Our starting design is a nanobody modelled against ribosomal protein S18-alanine N-acetyltransferase from Succinimonas.

Here is the target: MHTVREFDFEKDQERFFNRIVWIENSCYRFPWARQVIQETLEPSPVRKCFLLLEDDSLSGISFYDTVLDEASLNKLSIIPERQGHGLGGILLREGMRILREKYGVARFFLDVRESNVPARRLYVSQGFTECGIRKNYYHAPQGYENAILMERIFPDEHDG

And here is the nanobody: QVQLQESGGGLVQPGGSLRLSCAASGSISSMYTVGWYRQPPGKQREWVATITKTGAIAYADSVKGRFAISRDNAKNTVYLQMNDLKPEDTAVYYCNAYKSSFYSWGQGTQVTVSS

The predicted pose of the binder on its target:
């Protein structure tokens, strides 16, 4: 059973902090330090964090910056042993739904490595379209790699 | 890793103005979200203003209308223009940049508003 909900600092910090640190270390070559993770999870008008739970176990986490009706997806992580099971799509779709319903977000943005075909396919499947390229944005073994900029824009319900 | 350096702080009278700068070691992309925060004496760090990767801007209610955040892509610098300064604005001001694999703070710059 999958549940996606917003991280609640008062309810979730003690229960999930160490697990969030573990996810970060398991998913990234250069993970955030423990102190940085703690600061990022503190209440913020801009930063939003969503948990993907399988039953009571934390299997994924995502981070957004939100301002006005815009959100930028900065990180979406699924624990390695659960990747390839559609959980990234669930976390992304439900995170966007909550941002739309609770925070009035209508426009979503992200950037992704040009070579990251699985992530690009995921974003397309969730209605994102490519809207630009930032040349030489990411470090890579052969120097630099482009970022593909992607967006999903939800129209006003009375625009039709 | 990205490291940030704040500058532009100082002592100013109430009603005065200062402009703070946040520059990265090397260069920062205009695609970083950059936030300004402040830590008043004896208090916790608090959010002041943010400019996102797309250029969207938000301010804390306590500074709205007095402070203005901006970005100069040619200089890879984010600014905080602070007008009509009040004693309550006294704090160490920090900038913070966020990118998917890195989260970085600057060293801070002291702003003191006092007659």

We number each chain sequentially, without an antibody scheme. Structures and outcomes alike are computed, with no assay behind them.

The nanobody's CDR1 lies against the target's D65 and R134. CDR2 covers the target's V67, E70, F109 and D111, while CDR3 reaches W32, V36, N74 and Y137. The framework joins in at the target's E39 and P45 to R47. Each variant is built on the best design so far, which we call the baseline.

## M31L/T52S/K53R

We begin with M31L/T52S/K53R. M31 rests on the target's R134, T52 touches its V67, and K53 forms a salt bridge with its D111. Relative to the start, these mutations make a far better predicted binder, which becomes the baseline.

L31 extends to the target's Y137 and L149, S52 adds a hydrogen bond to its E70, and R53 keeps the bridge while leaning on its F109. Elsewhere, the binder's S30 bonds to R134 and its K99 pairs with D111. Any of these gains could contribute.

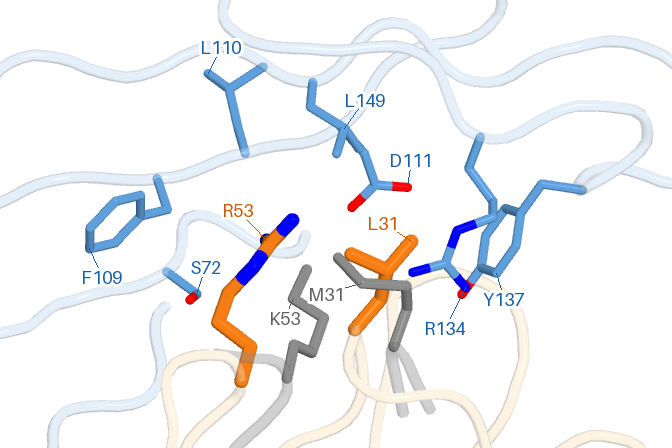
K53R and M31L near the target's F109, D111, R134 and Y137, with old side chains gray, new ones orange and target residues blue. Each close-up shows one of several predicted models, with close polar atoms joined by dashes; the text follows the consensus of the predictions, so the two can differ.

## A56W/Y103K

A56 only grazes the target's V67, L68 and E70, while Y103 lies against its V36 and hydrogen-bonds to its E39. The predicted affinity with A56W/Y103K trails the baseline's by far. No reliable binding geometry emerges, so contacts cannot tell us why.

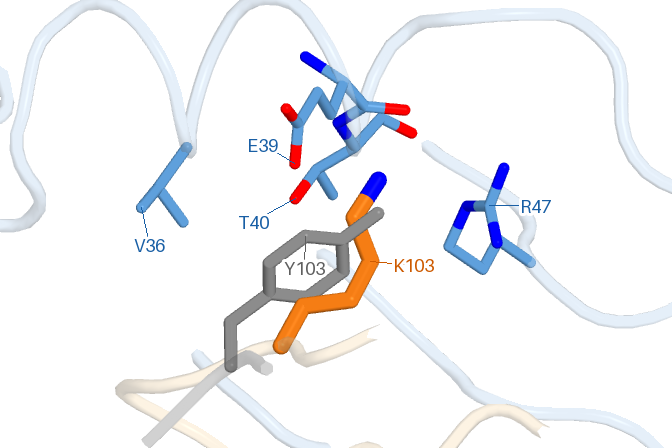
Y103K near the target's V36 and E39.

## K99G/Y103P

K99 pairs with the target's D111, and Y103 touches its V36 and E39. Against the baseline, K99G/Y103P roughly ties on predicted affinity, and we leave it aside. G99 bonds through its backbone to the target's N74, and P103 meets its W32 and V36. Apparently both old side chains can be spared, or the new contacts compensate.

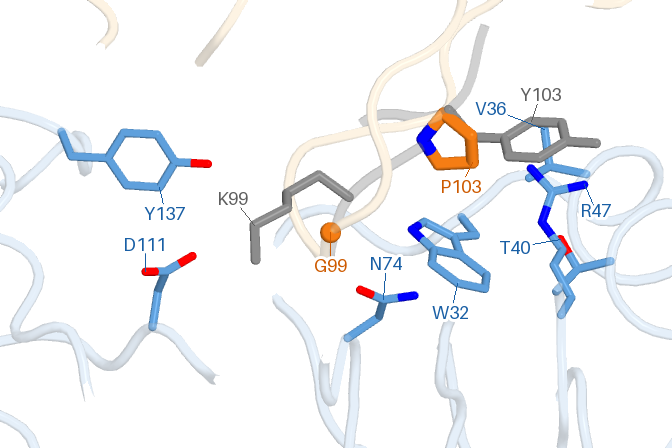
Y103P and K99G near the target's W32, V36, N74 and D111.

## T50Y/R53P

T50 sits against the target's V46 and V67, and R53 engages its F109 and D111. T50Y/R53P makes a far poorer predicted binder than the baseline. The complex cannot be modelled with confidence. Tyrosine may crowd the valines, while proline removes a charge and constrains the loop.

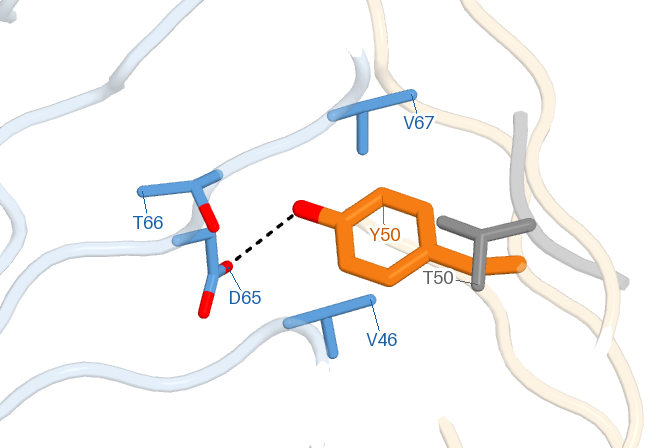
T50Y near the target's V46 and V67.

## T33A/A56R/Y103L

T33 hydrogen-bonds to the target's D65, A56 skims its V67, L68 and E70, and Y103 meets its V36 and E39. The predicted affinity of T33A/A56R/Y103L falls short of the baseline's.

A33 holds no stable contact, and L103 keeps only V36. R56 gains a salt bridge to the target's D69, though close to its positive R107. Losing the bond to D65 is a plausible cost, but we cannot separate the mutations.

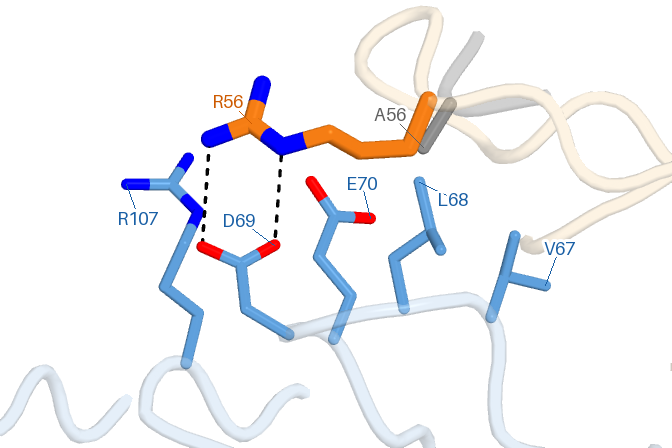
A56R near the target's L68, D69, E70 and R107.

## L31W/S100T

L31 nestles against the target's R134, Y137 and L149, and the backbone of S100 bonds to its W32 and K75. L31W/S100T loses to the baseline on predicted affinity. W31 misses Y137, and T100 trades those bonds for contact with the target's N74. The larger residues may shift both loops.

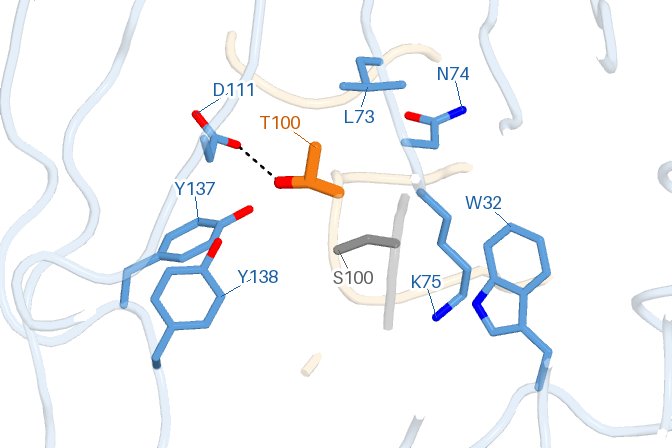
S100T near the target's W32, N74 and K75.

## S30T/S101W

S30 hydrogen-bonds to the target's R134, and S101 just brushes its W32. S30T/S101W makes an essentially equivalent predicted binder, so the baseline stays. T30 preserves the bond, and W101 lies against the target's Y137 and Y138. Extra aromatic contact here seems to buy little.

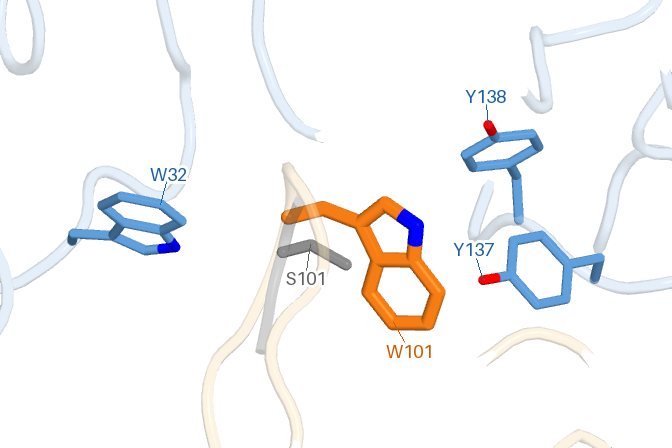
S101W near the target's W32, Y137 and Y138.

## S52I/R53V/Y98L

S52 bonds to the target's E70, R53 pairs with its D111, and Y98 spans its W32, R47, D65 and N74. The predicted affinity of S52I/R53V/Y98L is below the baseline's. I52 touches D65 and V67 without bonding to E70, V53 hardly reaches the target, and L98 keeps only W32. These aliphatic side chains probably sacrifice useful polar contacts and reach.

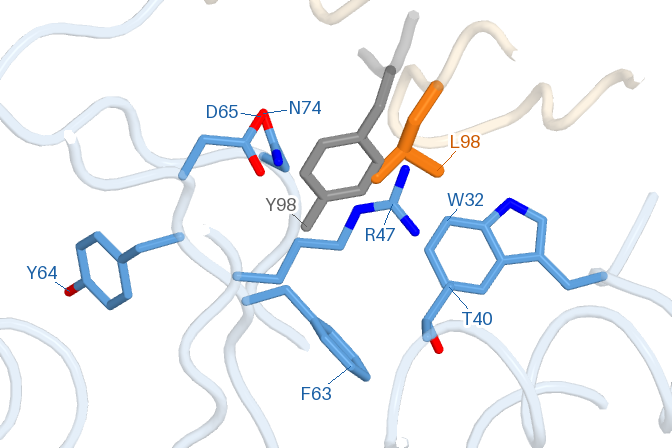
Y98L near the target's W32, R47, D65 and N74.

## S29D/N96Y/S101G

These positions make only glancing contact: S29 with the target's R134 and Y137, N96 with its R47, and S101 with its W32. S29D/N96Y/S101G loses heavily to the baseline on predicted affinity.

D29 gains a salt bridge to R134, G101 bonds through its backbone to W32, and Y96 scarcely meets the target. However, the binder's S30 releases R134, and its Y98 leaves R47 and D65. That rearrangement may outweigh the gains.

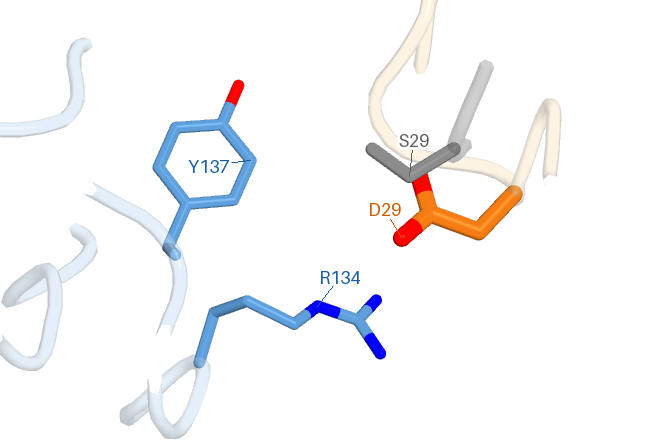
S29D near the target's R134 and Y137.

## L31Y/R53E

L31 touches the target's R134, Y137 and L149, and R53 engages its F109 and D111. L31Y/R53E makes a poorer predicted binder than the baseline. Y31 retains only R134, and E53 puts a negative charge beside D111. Exchanging attraction for repulsion is a likely contributor.

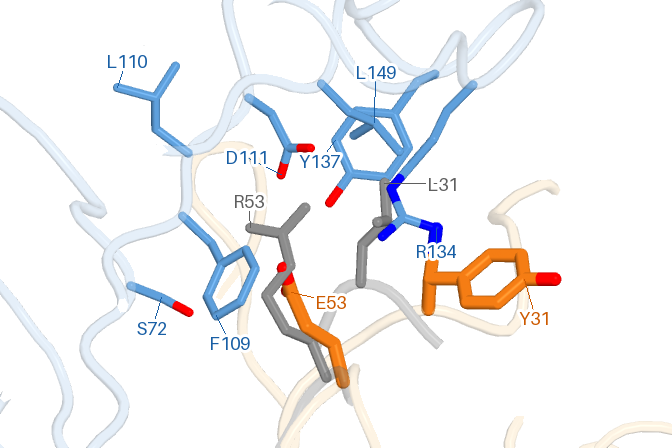
R53E and L31Y near the target's F109, D111 and R134.

## F102N/Y103G

F102 lightly touches the target's W32, and Y103 engages its V36 and E39. The predicted affinity of F102N/Y103G about equals the baseline's, and we do not adopt it. Both new residues merely skim the target, suggesting that neither ring is essential.

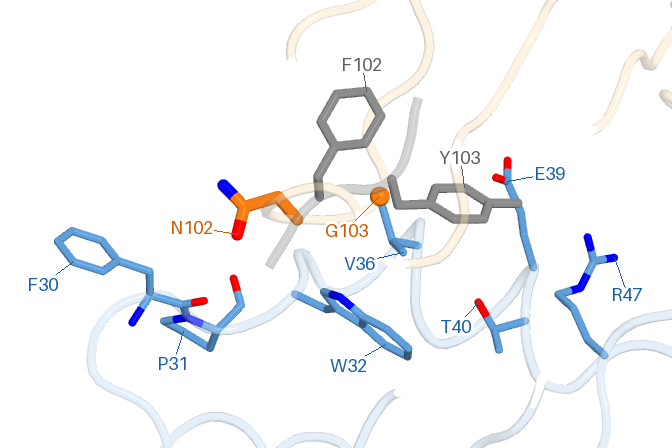
Y103G and F102N near the target's W32, V36 and E39.

## T54I/Y98W

T54 bonds to the target's E70 and touches its F109, while Y98 lies among its W32, R47, D65 and N74. T54I/Y98W loses to the baseline on predicted affinity by a wide margin.

I54 keeps its neighbours but cannot make the hydrogen bond. W98 adds the target's F63, while the binder's R53 slips off F109. The missing hydroxyl or the bigger ring could be responsible.

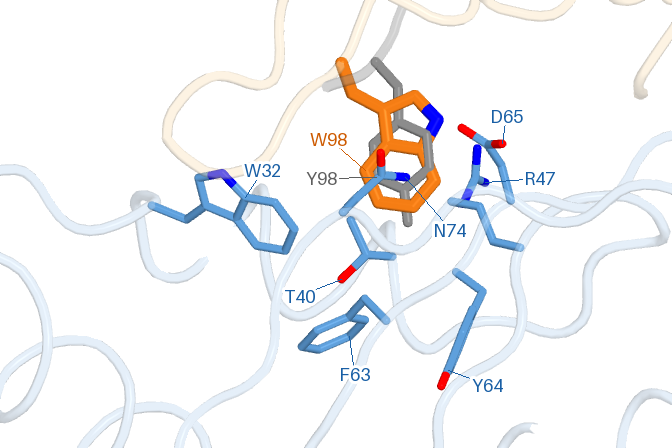
Y98W near the target's W32, R47, F63, D65 and N74.

## S100I/Y103F

The backbone of S100 bonds to the target's W32 and K75, and Y103 bonds to its E39. S100I/Y103F makes a predicted binder on a par with the baseline, which we keep. I100 only grazes W32, and F103 touches the target's V36. Those hydrogen bonds look dispensable.

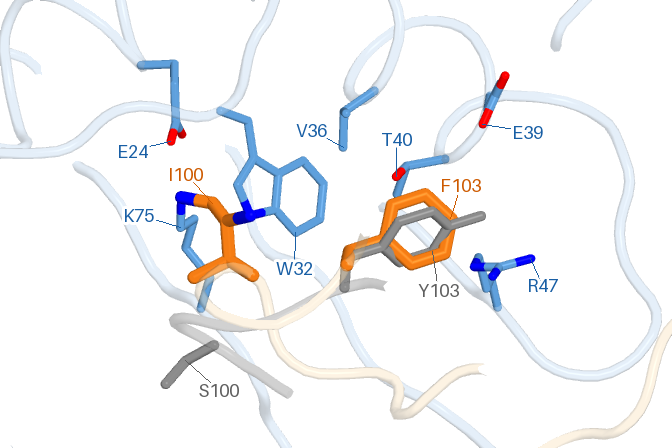
Y103F and S100I near the target's W32, V36, E39 and K75.

## Y98K/F102G

Y98 spans the target's W32, R47, D65 and N74, while F102 brushes W32. The predicted affinity of Y98K/F102G trails the baseline's. K98 holds only N74, and G102 makes little contact. Since an earlier variant tolerates losing F102, suspicion falls mainly on position 98.

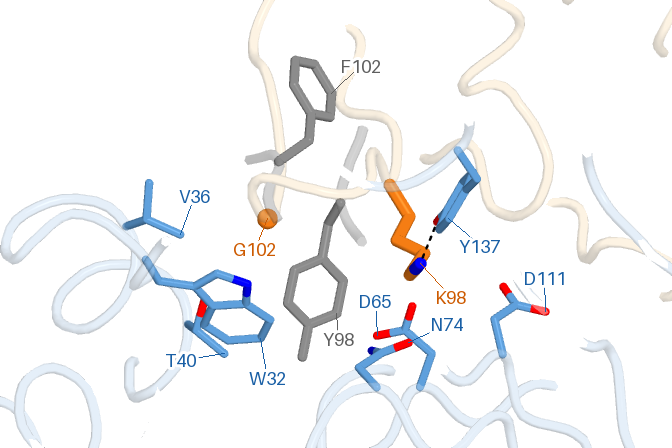
Y98K and F102G near the target's W32, D65 and N74.

## L31M/T33G/Y103W

L31 meets the target's R134, Y137 and L149, T33 bonds to its D65, and Y103 touches its V36 and E39. L31M/T33G/Y103W loses by a large margin on predicted affinity. Neither M31 nor G33 stays in contact, although W103 reaches the target's W32, V36 and R47. A loosened CDR1 is a reasonable explanation.

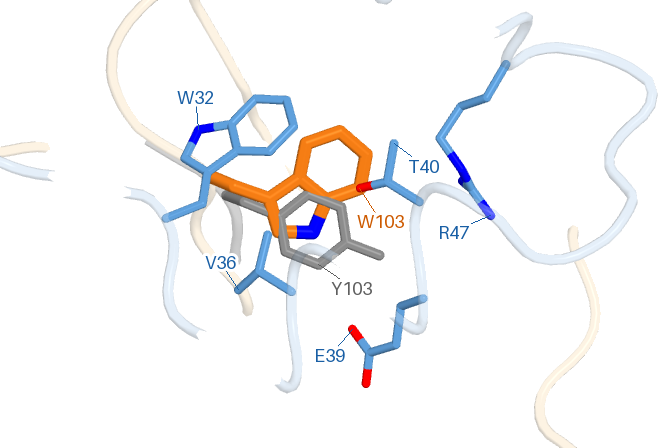
Y103W near the target's W32, V36 and R47.

## S29R/L31P

S29 skims the target's R134 and Y137, and L31 rests on both and on its L149. S29R/L31P makes a poorer predicted binder than the baseline. R29 gains hydrogen bonds to the target's Y144 and N136 backbone, but P31 keeps only R134, and the binder's S30 loses its bond there. Proline may distort the loop.

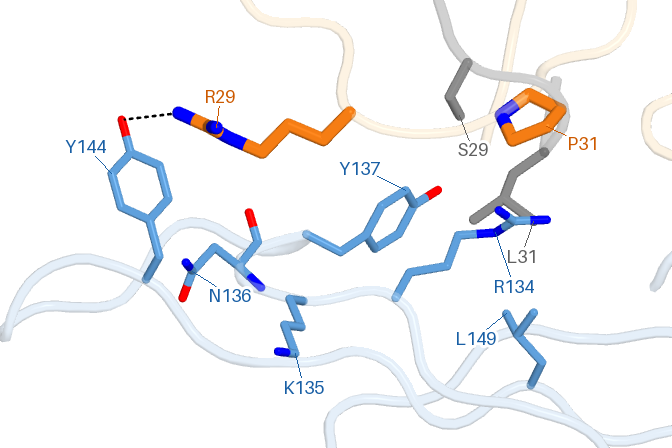
L31P and S29R near the target's R134, N136, Y137 and Y144.

## S30E/A56R

S30 bonds to the target's R134, and A56 sits at the fringe of its V67, L68 and E70. The predicted affinity of S30E/A56R exceeds the baseline's, so we carry both mutations forward.

E30 lies against the target's Y137. R56 reaches across V67, L68 and E70 to pair with its D69, despite its nearby R107. The binder's Y32 now engages the target's D111 and R134, while L31 leaves Y137 and L149. The arginine plausibly suits this acidic patch, but it also appears in a losing variant and is never tested alone.

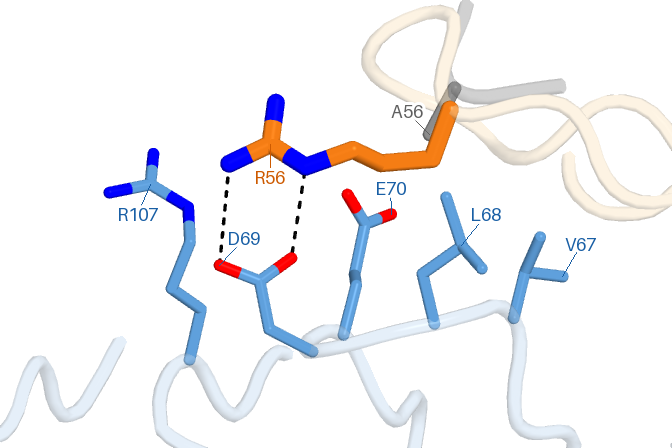
A56R near the target's V67, L68, D69, E70 and R107.

## What this target wants

The best design carries S30E/M31L/T52S/K53R/A56R, and is predicted to bind far better than the start, with a confidently modelled interface.

Here is its sequence: QVQLQESGGGLVQPGGSLRLSCAASGSISELYTVGWYRQPPGKQREWVATISRTGRIAYADSVKGRFAISRDNAKNTVYLQMNDLKPEDTAVYYCNAYKSSFYSWGQGTQVTVSS

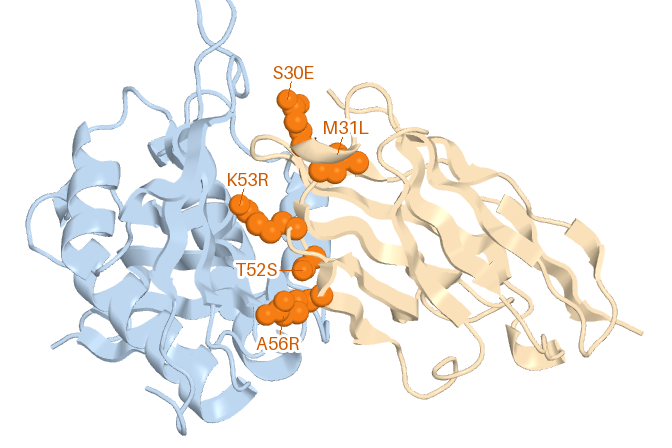
The final complex, with the target pale blue, the binder pale orange and side chains that differ from the start as orange spheres.

Because mutations always arrive together, our advice on each position is an inference. In CDR2, the predictions favor arginine at 53 for the target's D111 and F109, arginine at 56 for its D69, and small hydroxyl side chains at 52 and 54 for its E70. The binder's T50 and W47 cover the hydrophobic patch around the target's V46, and its Y37, R45 and W105 supply polar contacts to the target's R47 and E39.

In CDR1, they favor T33 for the target's D65, with E30 and Y32 facing its Y137 and R134. Variants replacing L31 all fare worse, although its contacts fade in the final model. In CDR3 they favor keeping Y98 beside the target's N74, whereas positions 99 to 103 accept several substitutions.

The predictions disfavor an acidic or short side chain at 53, loss of the hydroxyls at 33 and 54, and proline at 31 or 53. They also counsel caution with added aromatic bulk at 31, 50, 56, 96 or 98, since a new contact can come at the price of existing ones.